User: A tyrosine sits on a loop of the target, between an arginine and a proline. How does a 63-residue minibinder engage it? The target is a plastid lipid-associated protein/fibrillin conserved domain-containing protein from Eurotiomycetidae.

Target: MSSASPLQIAASIAAAKVRSRISRTSHSRYPWLFISPESKDDVRSVVQTWLSDKGVLEQVSREINTTSSADLSHRVEEFYPIVWTGRPGILKTPFPGKTLVIVGLEYVNSDNGLPHLSKTELFAGDFILVSGDQDLQFSNKGGGTSLFIILKNEGQ

Starting binder: MITSKELRNYYSRGELRSLVEFGFEEGFSAEEIVNDLKDYFPVDFIIEVIKEYEERKRKEAEQ

Backbone model:
Amino acid sequence: MSSASPLQIAASIAAAKVRSRISRTSHSRYPWLFISPESKDDVRSVVQTWLSDKGVLEQVSREINTTSSADLSHRVEEFYPIVWTGRPGILKTPFPGKTLVIVGLEYVNSDNGLPHLSKTELFAGDFILVSGDQDLQFSNKGGGTSLFIILKNEGQ
Amino acid sequence: MITSKELRNYYSRGELRSLVEFGFEEGFSAEEIVNDLKDYFPVDFIIEVIKEYEERKRKEAEQ
């Protein structure tokens, strides 16, 4: 793409804001950090842009059987940025009964903390849906930033 | 702006359980796990989940 999409732009701006917070709390004993509650404001525009993106709605509706953007918006239970710490290990089924959306806020791959998933990399604004009933496996280095969006399953 | 971090900290017992299990598997003490997670989950919830883990492990060891 010769020009950045609205979602890519929003993600990149959010990454800069999130990174300004992690310079003070870079160490963690877990595979990711929850950034301070104020960081939710850093990524709110990303979530709003994600919810309104036609490509997002098309992909998400195929994967979780939602039929409208209003339904998808209603399913958002929570969202927050995270920093991958690169702490290796497995988090066993951290979001049971939910769907986790991982949105790259910057380029991420396994070298900066992306867990082992069906995609091996995400560019800023790219996303993947992960069943909350699956384990998250982490390896090696961290420092990458992503956005978690937690979706309720239908009927919740 | 919502100011209560406790609302965000309540959204998944499964998430807390998996972080507590991760901590113990890494060799962290219960006190360390509480200190690591108290800014994201209510302390009494963390303690409840730790107690559940410790009871499960005790039962496994008793055979």

Model: The binder's second and third helices gather around that tyrosine, Tyr30, while binder carboxylates pair with the target's Arg29 and Arg87. None of these binders has been made or tested; structures and binding effects alike are predictions.

User: Each variant builds on the best design so far. Is it true that E26K/F28L would leave binding unaffected?

Model: No, predicted binding drops, and no reliable pose emerges. Binder Glu26 forms a salt bridge with target Arg87, which lysine would probably repel. Leucine also offers less surface than the binder's Phe28, a loop residue lying against target Arg29 and Tyr30.

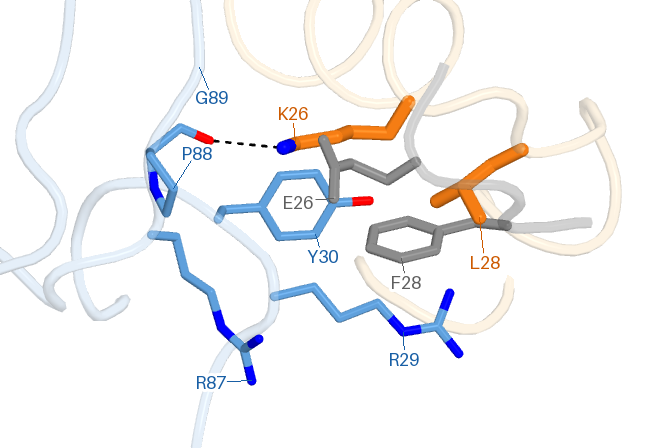
E26K/F28L near Arg29, Tyr30 and Arg87, with old side chains gray, new ones orange and target residues blue. Each close-up shows one of several predicted models, with close polar atoms joined by dashes; some don't hold up in repeat predictions, and the text doesn't count them.

User: True or false: G23L/Y40V would favor binding.

Model: False; it is predicted to disfavor binding, and the binder's placement becomes uncertain. Binder Gly23 only grazes target Tyr30, perhaps leaving no room for leucine. Valine removes the loop aromatic that rests on target Phe34.

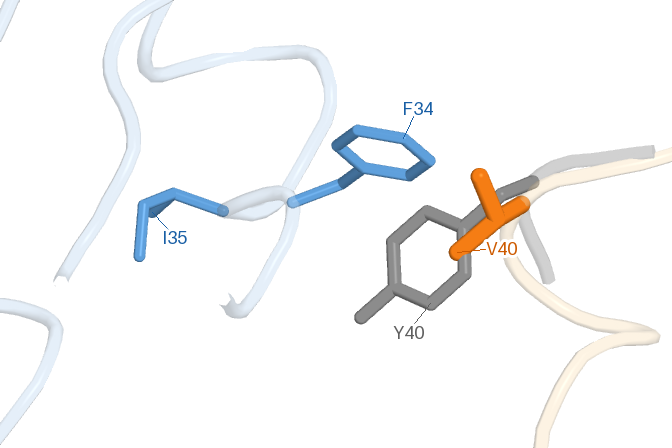
Y40V on the earlier design's pose, beside target Phe34 and Ile35.

User: Is binding gained or reduced with S18F/Y40V?

Model: Neither; predicted binding is about the same, so the starting design stays. Binder Ser18, in the second helix, skims target Leu91 and Pro94, whereas phenylalanine reaches into a hydrophobic pocket including Trp32, Leu91 and Phe95. Binder Val40 still touches target Phe34. A gain and a loss might be cancelling.

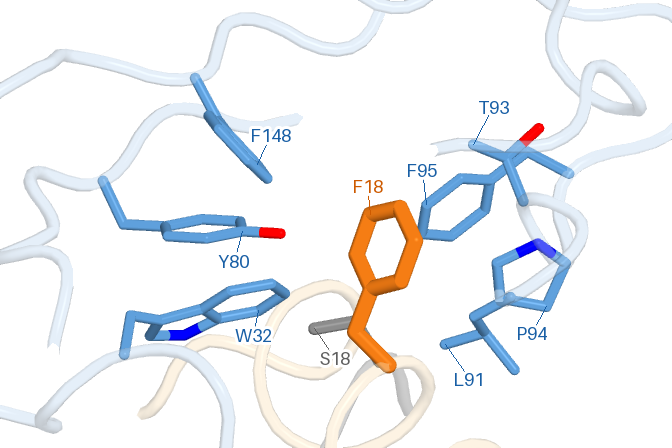
S18F among target Trp32, Leu91, Pro94 and Phe95, with the old binder laid onto the new pose.

User: What's the verdict on F28L/F41Y?

Model: Unfavorable, with weaker predicted binding and no dependable pose. The binder loses its ring beside target Arg29 and Tyr30, and gains a hydroxyl where its Phe41 meets target Phe34. Both F28L variants fare worse, suggesting that the ring matters, though neither isolates it.

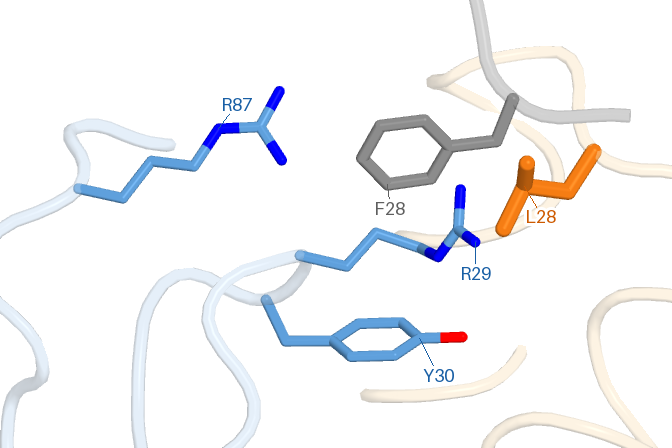
F28L beside target Arg29, Tyr30 and Arg87.

User: Should S18Y/F22W be considered a gain-of-binding variant?

Model: No, it is predicted to lose binding, without a clear docking position. Binder Phe22 nestles among target Tyr30, Pro31, Arg87 and Leu91, where tryptophan may be too bulky. Tyrosine at 18 could also bury a hydroxyl in the hydrophobic pocket.

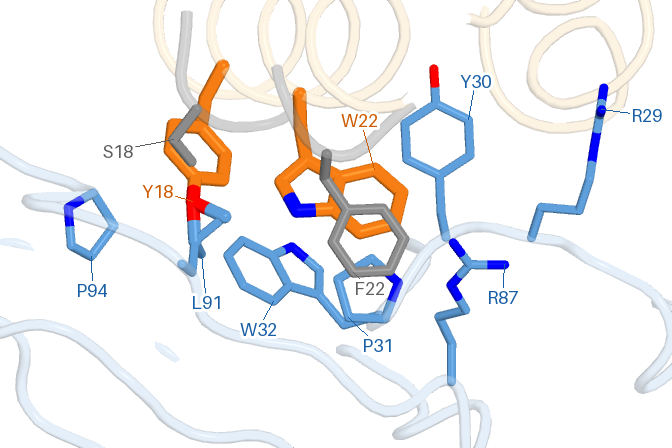
S18Y/F22W near target Tyr30, Pro31, Trp32, Arg87 and Leu91.

User: Does G14H/F28Y strengthen or weaken the complex?

Model: It strengthens the modelled complex and becomes the best design so far. Binder Gly14, early in the second helix, has no lasting contact. Histidine there hydrogen-bonds to target Glu77, makes a backbone hydrogen bond with Glu78, and lies against Phe95, Lys98 and Ile150. Binder Tyr28 keeps the old ring contacts and adds hydrogen bonds to target Arg87 and the Arg29 backbone. Either substitution could drive the gain.

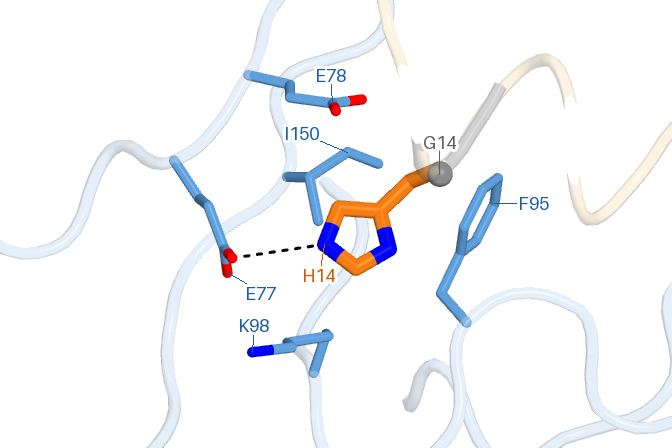
G14H among target Glu77, Glu78, Phe95, Lys98 and Ile150, with the old binder laid onto the new pose.

User: Is it true that S12G/E25Q would leave binding unaffected?

Model: No, predicted binding rises, and both are kept. The contacts don't readily explain it: glycine gives up binder Ser12's hydrogen bond to target Lys40 and contact with Tyr80, while Gln25 merely brushes target Ile90, Leu91 and Lys92. A more flexible loop might let the second helix settle, since binder Glu15 gains a backbone hydrogen bond with target Glu78.

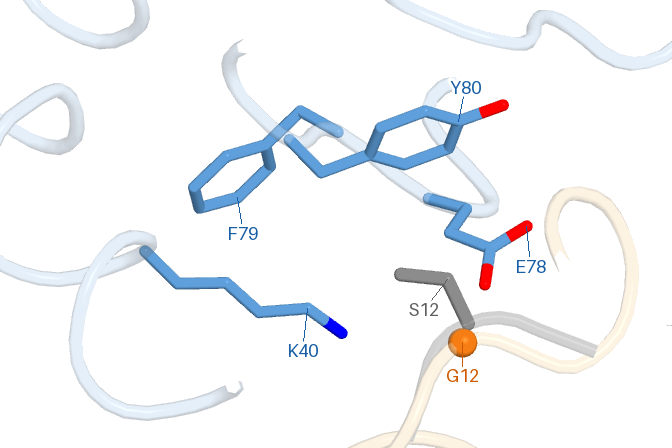
S12G near target Lys40, Glu78 and Tyr80.

User: True or false: H14V/D36N would favor binding.

Model: False; predicted binding falls sharply. Valine keeps much of binder His14's packing but cannot hydrogen-bond to target Glu77. In the third helix, neutral asparagine loses binder Asp36's salt bridge to target Arg29 and hydrogen bond to Tyr30. Packing alone seems a poor replacement for these polar links.

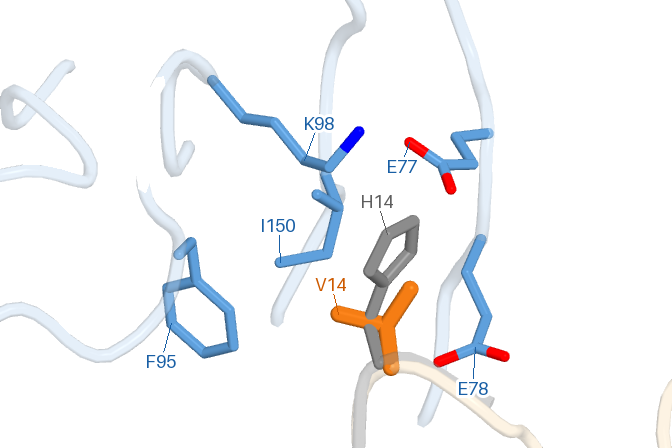
H14V among target Glu77, Glu78, Phe95 and Ile150.

User: Is binding gained or reduced with Q25K/E32A?

Model: Greatly reduced in the prediction, with no trustworthy pose. Alanine removes binder Glu32's salt bridge to target Arg29, and lysine at 25 brings a positive charge near target Lys92. Both plausibly hurt on this basic surface.

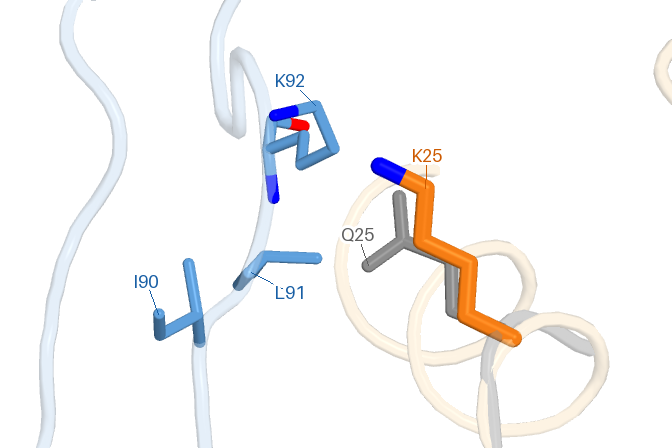
Q25K on the earlier design's pose, near target Ile90, Leu91 and Lys92.

User: What's the verdict on R13K/E15N?

Model: Favorable: predicted binding improves, and both carry forward. Binder Lys13 keeps arginine's backbone hydrogen bond with target Glu78. Asn15 preserves glutamate's links to target Trp32, Glu78 and Tyr80, and also touches Phe34. A neutral amide may suit this aromatic patch beside an acidic residue better than a carboxylate does.

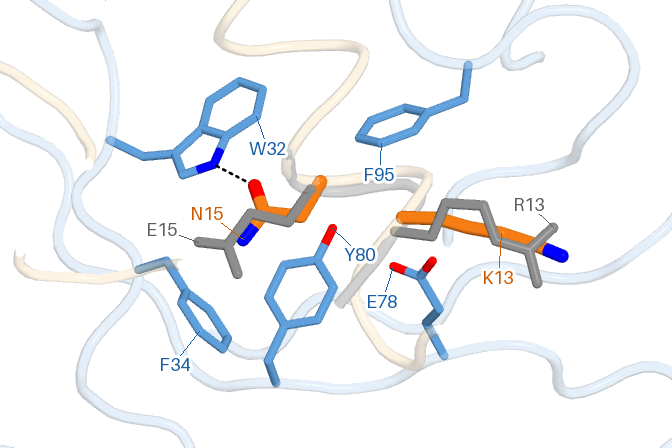
R13K/E15N near target Trp32, Phe34, Glu78 and Tyr80.

User: Should L19W/F22Q be considered a gain-of-binding variant?

Model: No, it shows a large predicted loss, and the pose is unresolved. Binder Leu19 fits against target Tyr30 and Trp32, where tryptophan probably crowds the interface. Glutamine replaces the neighboring Phe22 ring with a polar group in a largely hydrophobic setting.

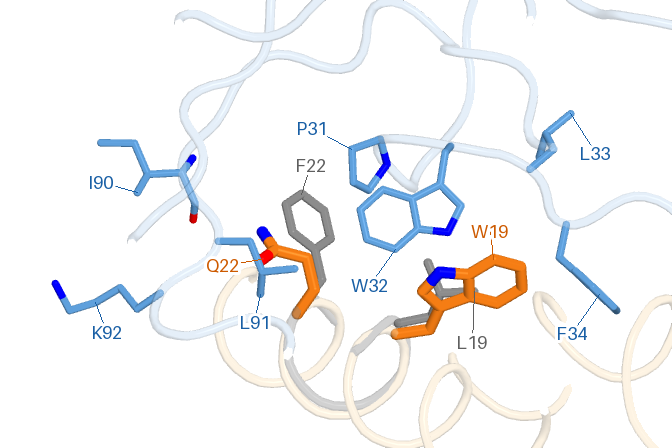
L19W/F22Q on the earlier design's pose, near target Pro31, Trp32, Phe34 and Leu91.

User: Does L37Y/Y40F strengthen or weaken the complex?

Model: It weakens the modelled complex. Binder Tyr37 meets target Tyr30 as leucine does, but Phe40 has only a glancing contact with target Phe34, and binder Asp36 no longer lies against target Arg29. The larger residue at 37 may nudge the third helix.

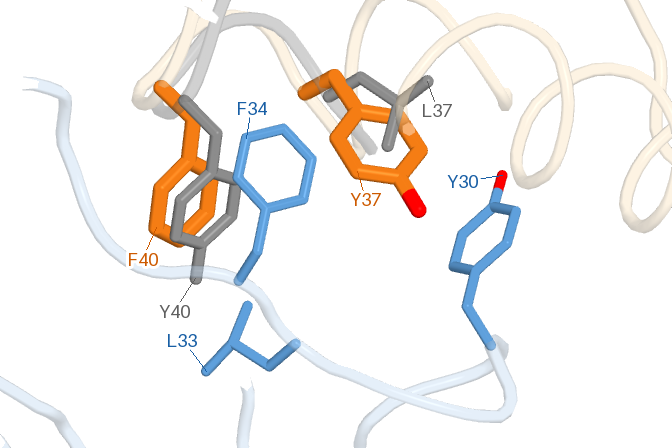
L37Y/Y40F beside target Tyr30, Leu33 and Phe34.

User: Is it true that Y10K/S18A would leave binding unaffected?

Model: No, predicted binding increases, giving a new best design so far. In the binder's first helix, Lys10 reaches target Pro37, where tyrosine has no stable contact. Ala18 retains serine's contacts with target Trp32 and Phe95 and adds Pro94. Alanine favors helices and has no hydroxyl to bury, which may help.

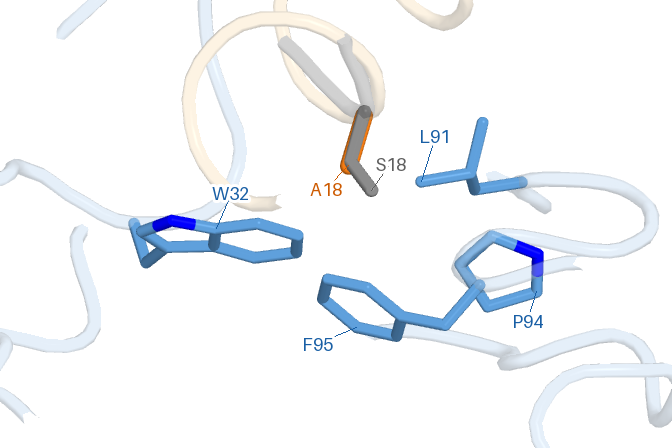
S18A among target Trp32, Leu91, Pro94 and Phe95.

User: True or false: F22L/E32D would favor binding.

Model: False; binding is predicted to be far weaker. Binder Leu22 still meets target Tyr30, Pro31 and Leu91, but loses phenylalanine's reach to Arg87 and Phe138. Binder Asp32 keeps glutamate's charge yet loses the salt bridge to target Arg29, apparently being too short.

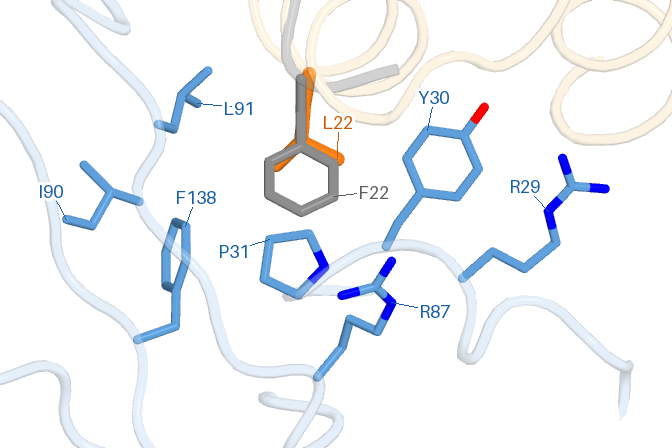
F22L among target Tyr30, Pro31, Arg87, Leu91 and Phe138.

User: Is binding gained or reduced with N15K/D36W?

Model: Heavily reduced, by prediction, with no convincing pose. Lysine replaces the compact binder amide that hydrogen-bonds to target Trp32. Tryptophan removes the binder carboxylate that holds target Arg29 and Tyr30, and may clash there too.

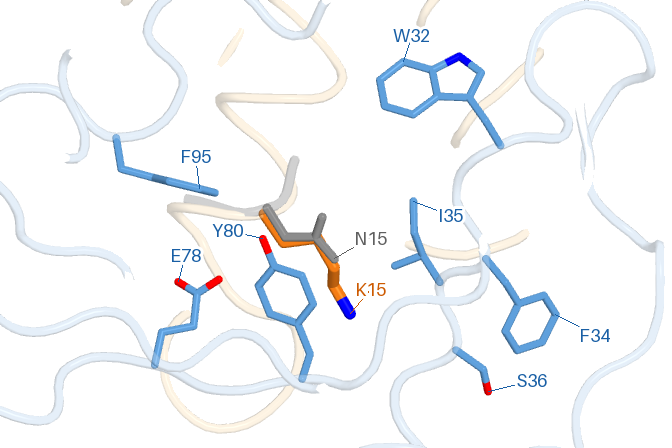
N15K near target Trp32, Phe34, Glu78 and Tyr80.

User: What's the verdict on K13Y/E21Q?

Model: Favorable, with better predicted binding, so both are adopted. Binder Tyr13 keeps the backbone hydrogen bond with target Glu78, as arginine and lysine do. Gln21 stays against target Leu91 and adds hydrogen bonds to the backbone of Lys92 and Thr93. Its amide can donate to backbone carbonyls, unlike glutamate, a plausible source of the gain.

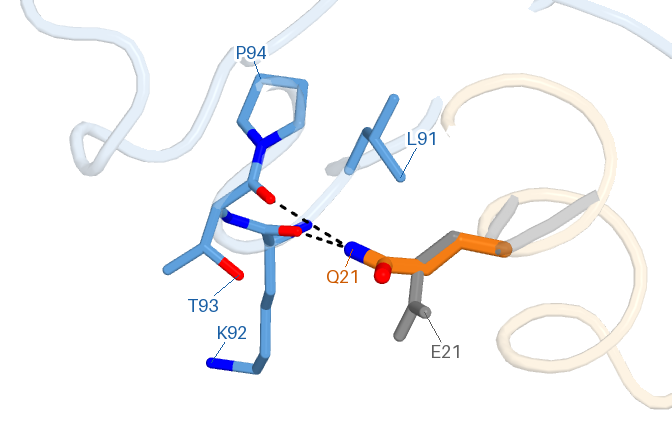
E21Q beside target Leu91, Lys92, Thr93 and Pro94.

User: Should K5E/E48D be considered a gain-of-binding variant?

Model: No, predicted binding is essentially unchanged, and neither is kept. These positions, in the binder's first and fourth helices, make no persistent target contact before or after.

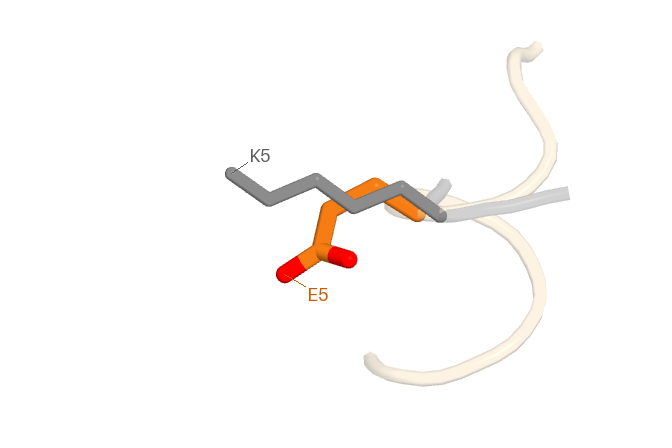
K5E, with no target residue close enough to draw.

User: Does N15I/I33D strengthen or weaken the complex?

Model: It is predicted to weaken it. Binder Ile15 contacts target Trp32, Phe34 and Tyr80 but loses asparagine's hydrogen bond to Trp32. Binder Asp33 hydrogen-bonds to target Tyr30, which isoleucine only grazes, while binder Asp36 loses its own bond to that tyrosine. The carboxylates may be competing.

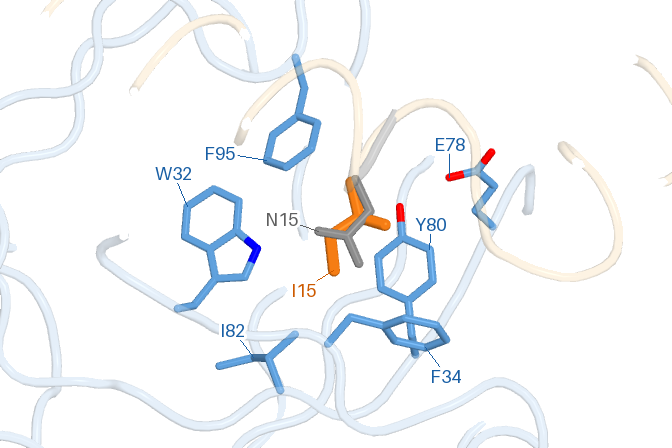
N15I among target Trp32, Phe34, Glu78 and Tyr80.

User: Which design comes out best overall?

Model: The K13Y/E21Q variant, which has a confidently modelled interface and far better predicted binding than the start. In all, it carries Y10K/S12G/R13Y/G14H/E15N/S18A/E21Q/E25Q/F28Y.

Final binder: MITSKELRNKYGYHNLRALVQFGFQEGYSAEEIVNDLKDYFPVDFIIEVIKEYEERKRKEAEQ

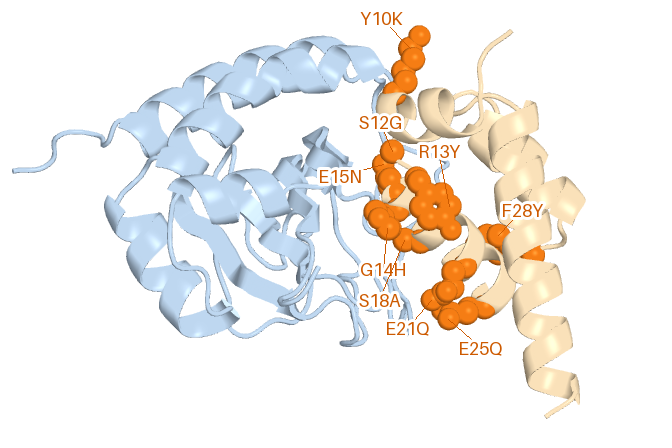
The final complex, with the target pale blue, the binder pale orange and side chains that differ from the start as orange spheres.

User: What does this target want from a binder?

Model: Because substitutions come in pairs, individual preferences are inferences. Around target Tyr30, the predictions favor binder leucines at 19 and 37, phenylalanine at 22 and tyrosine at 28. They favor Glu26 facing target Arg87, and Glu32 and Asp36 facing target Arg29. Binder Tyr40 and Phe41 cover target Phe34.

Along the binder's second helix, they favor histidine at 14 by target Glu78 and Phe95, asparagine at 15 to hydrogen-bond with target Trp32, and alanine at 18, although there is room for phenylalanine. Glutamines at 21 and 25 suit the target backbone around Lys92.

They disfavor removing or reversing the binder's acidic charges facing the arginines, shortening Glu32, resizing Phe22, crowding positions 19, 23 and 37, and trading the hydrogen-bonding side chains at 14 and 15 for hydrophobic ones.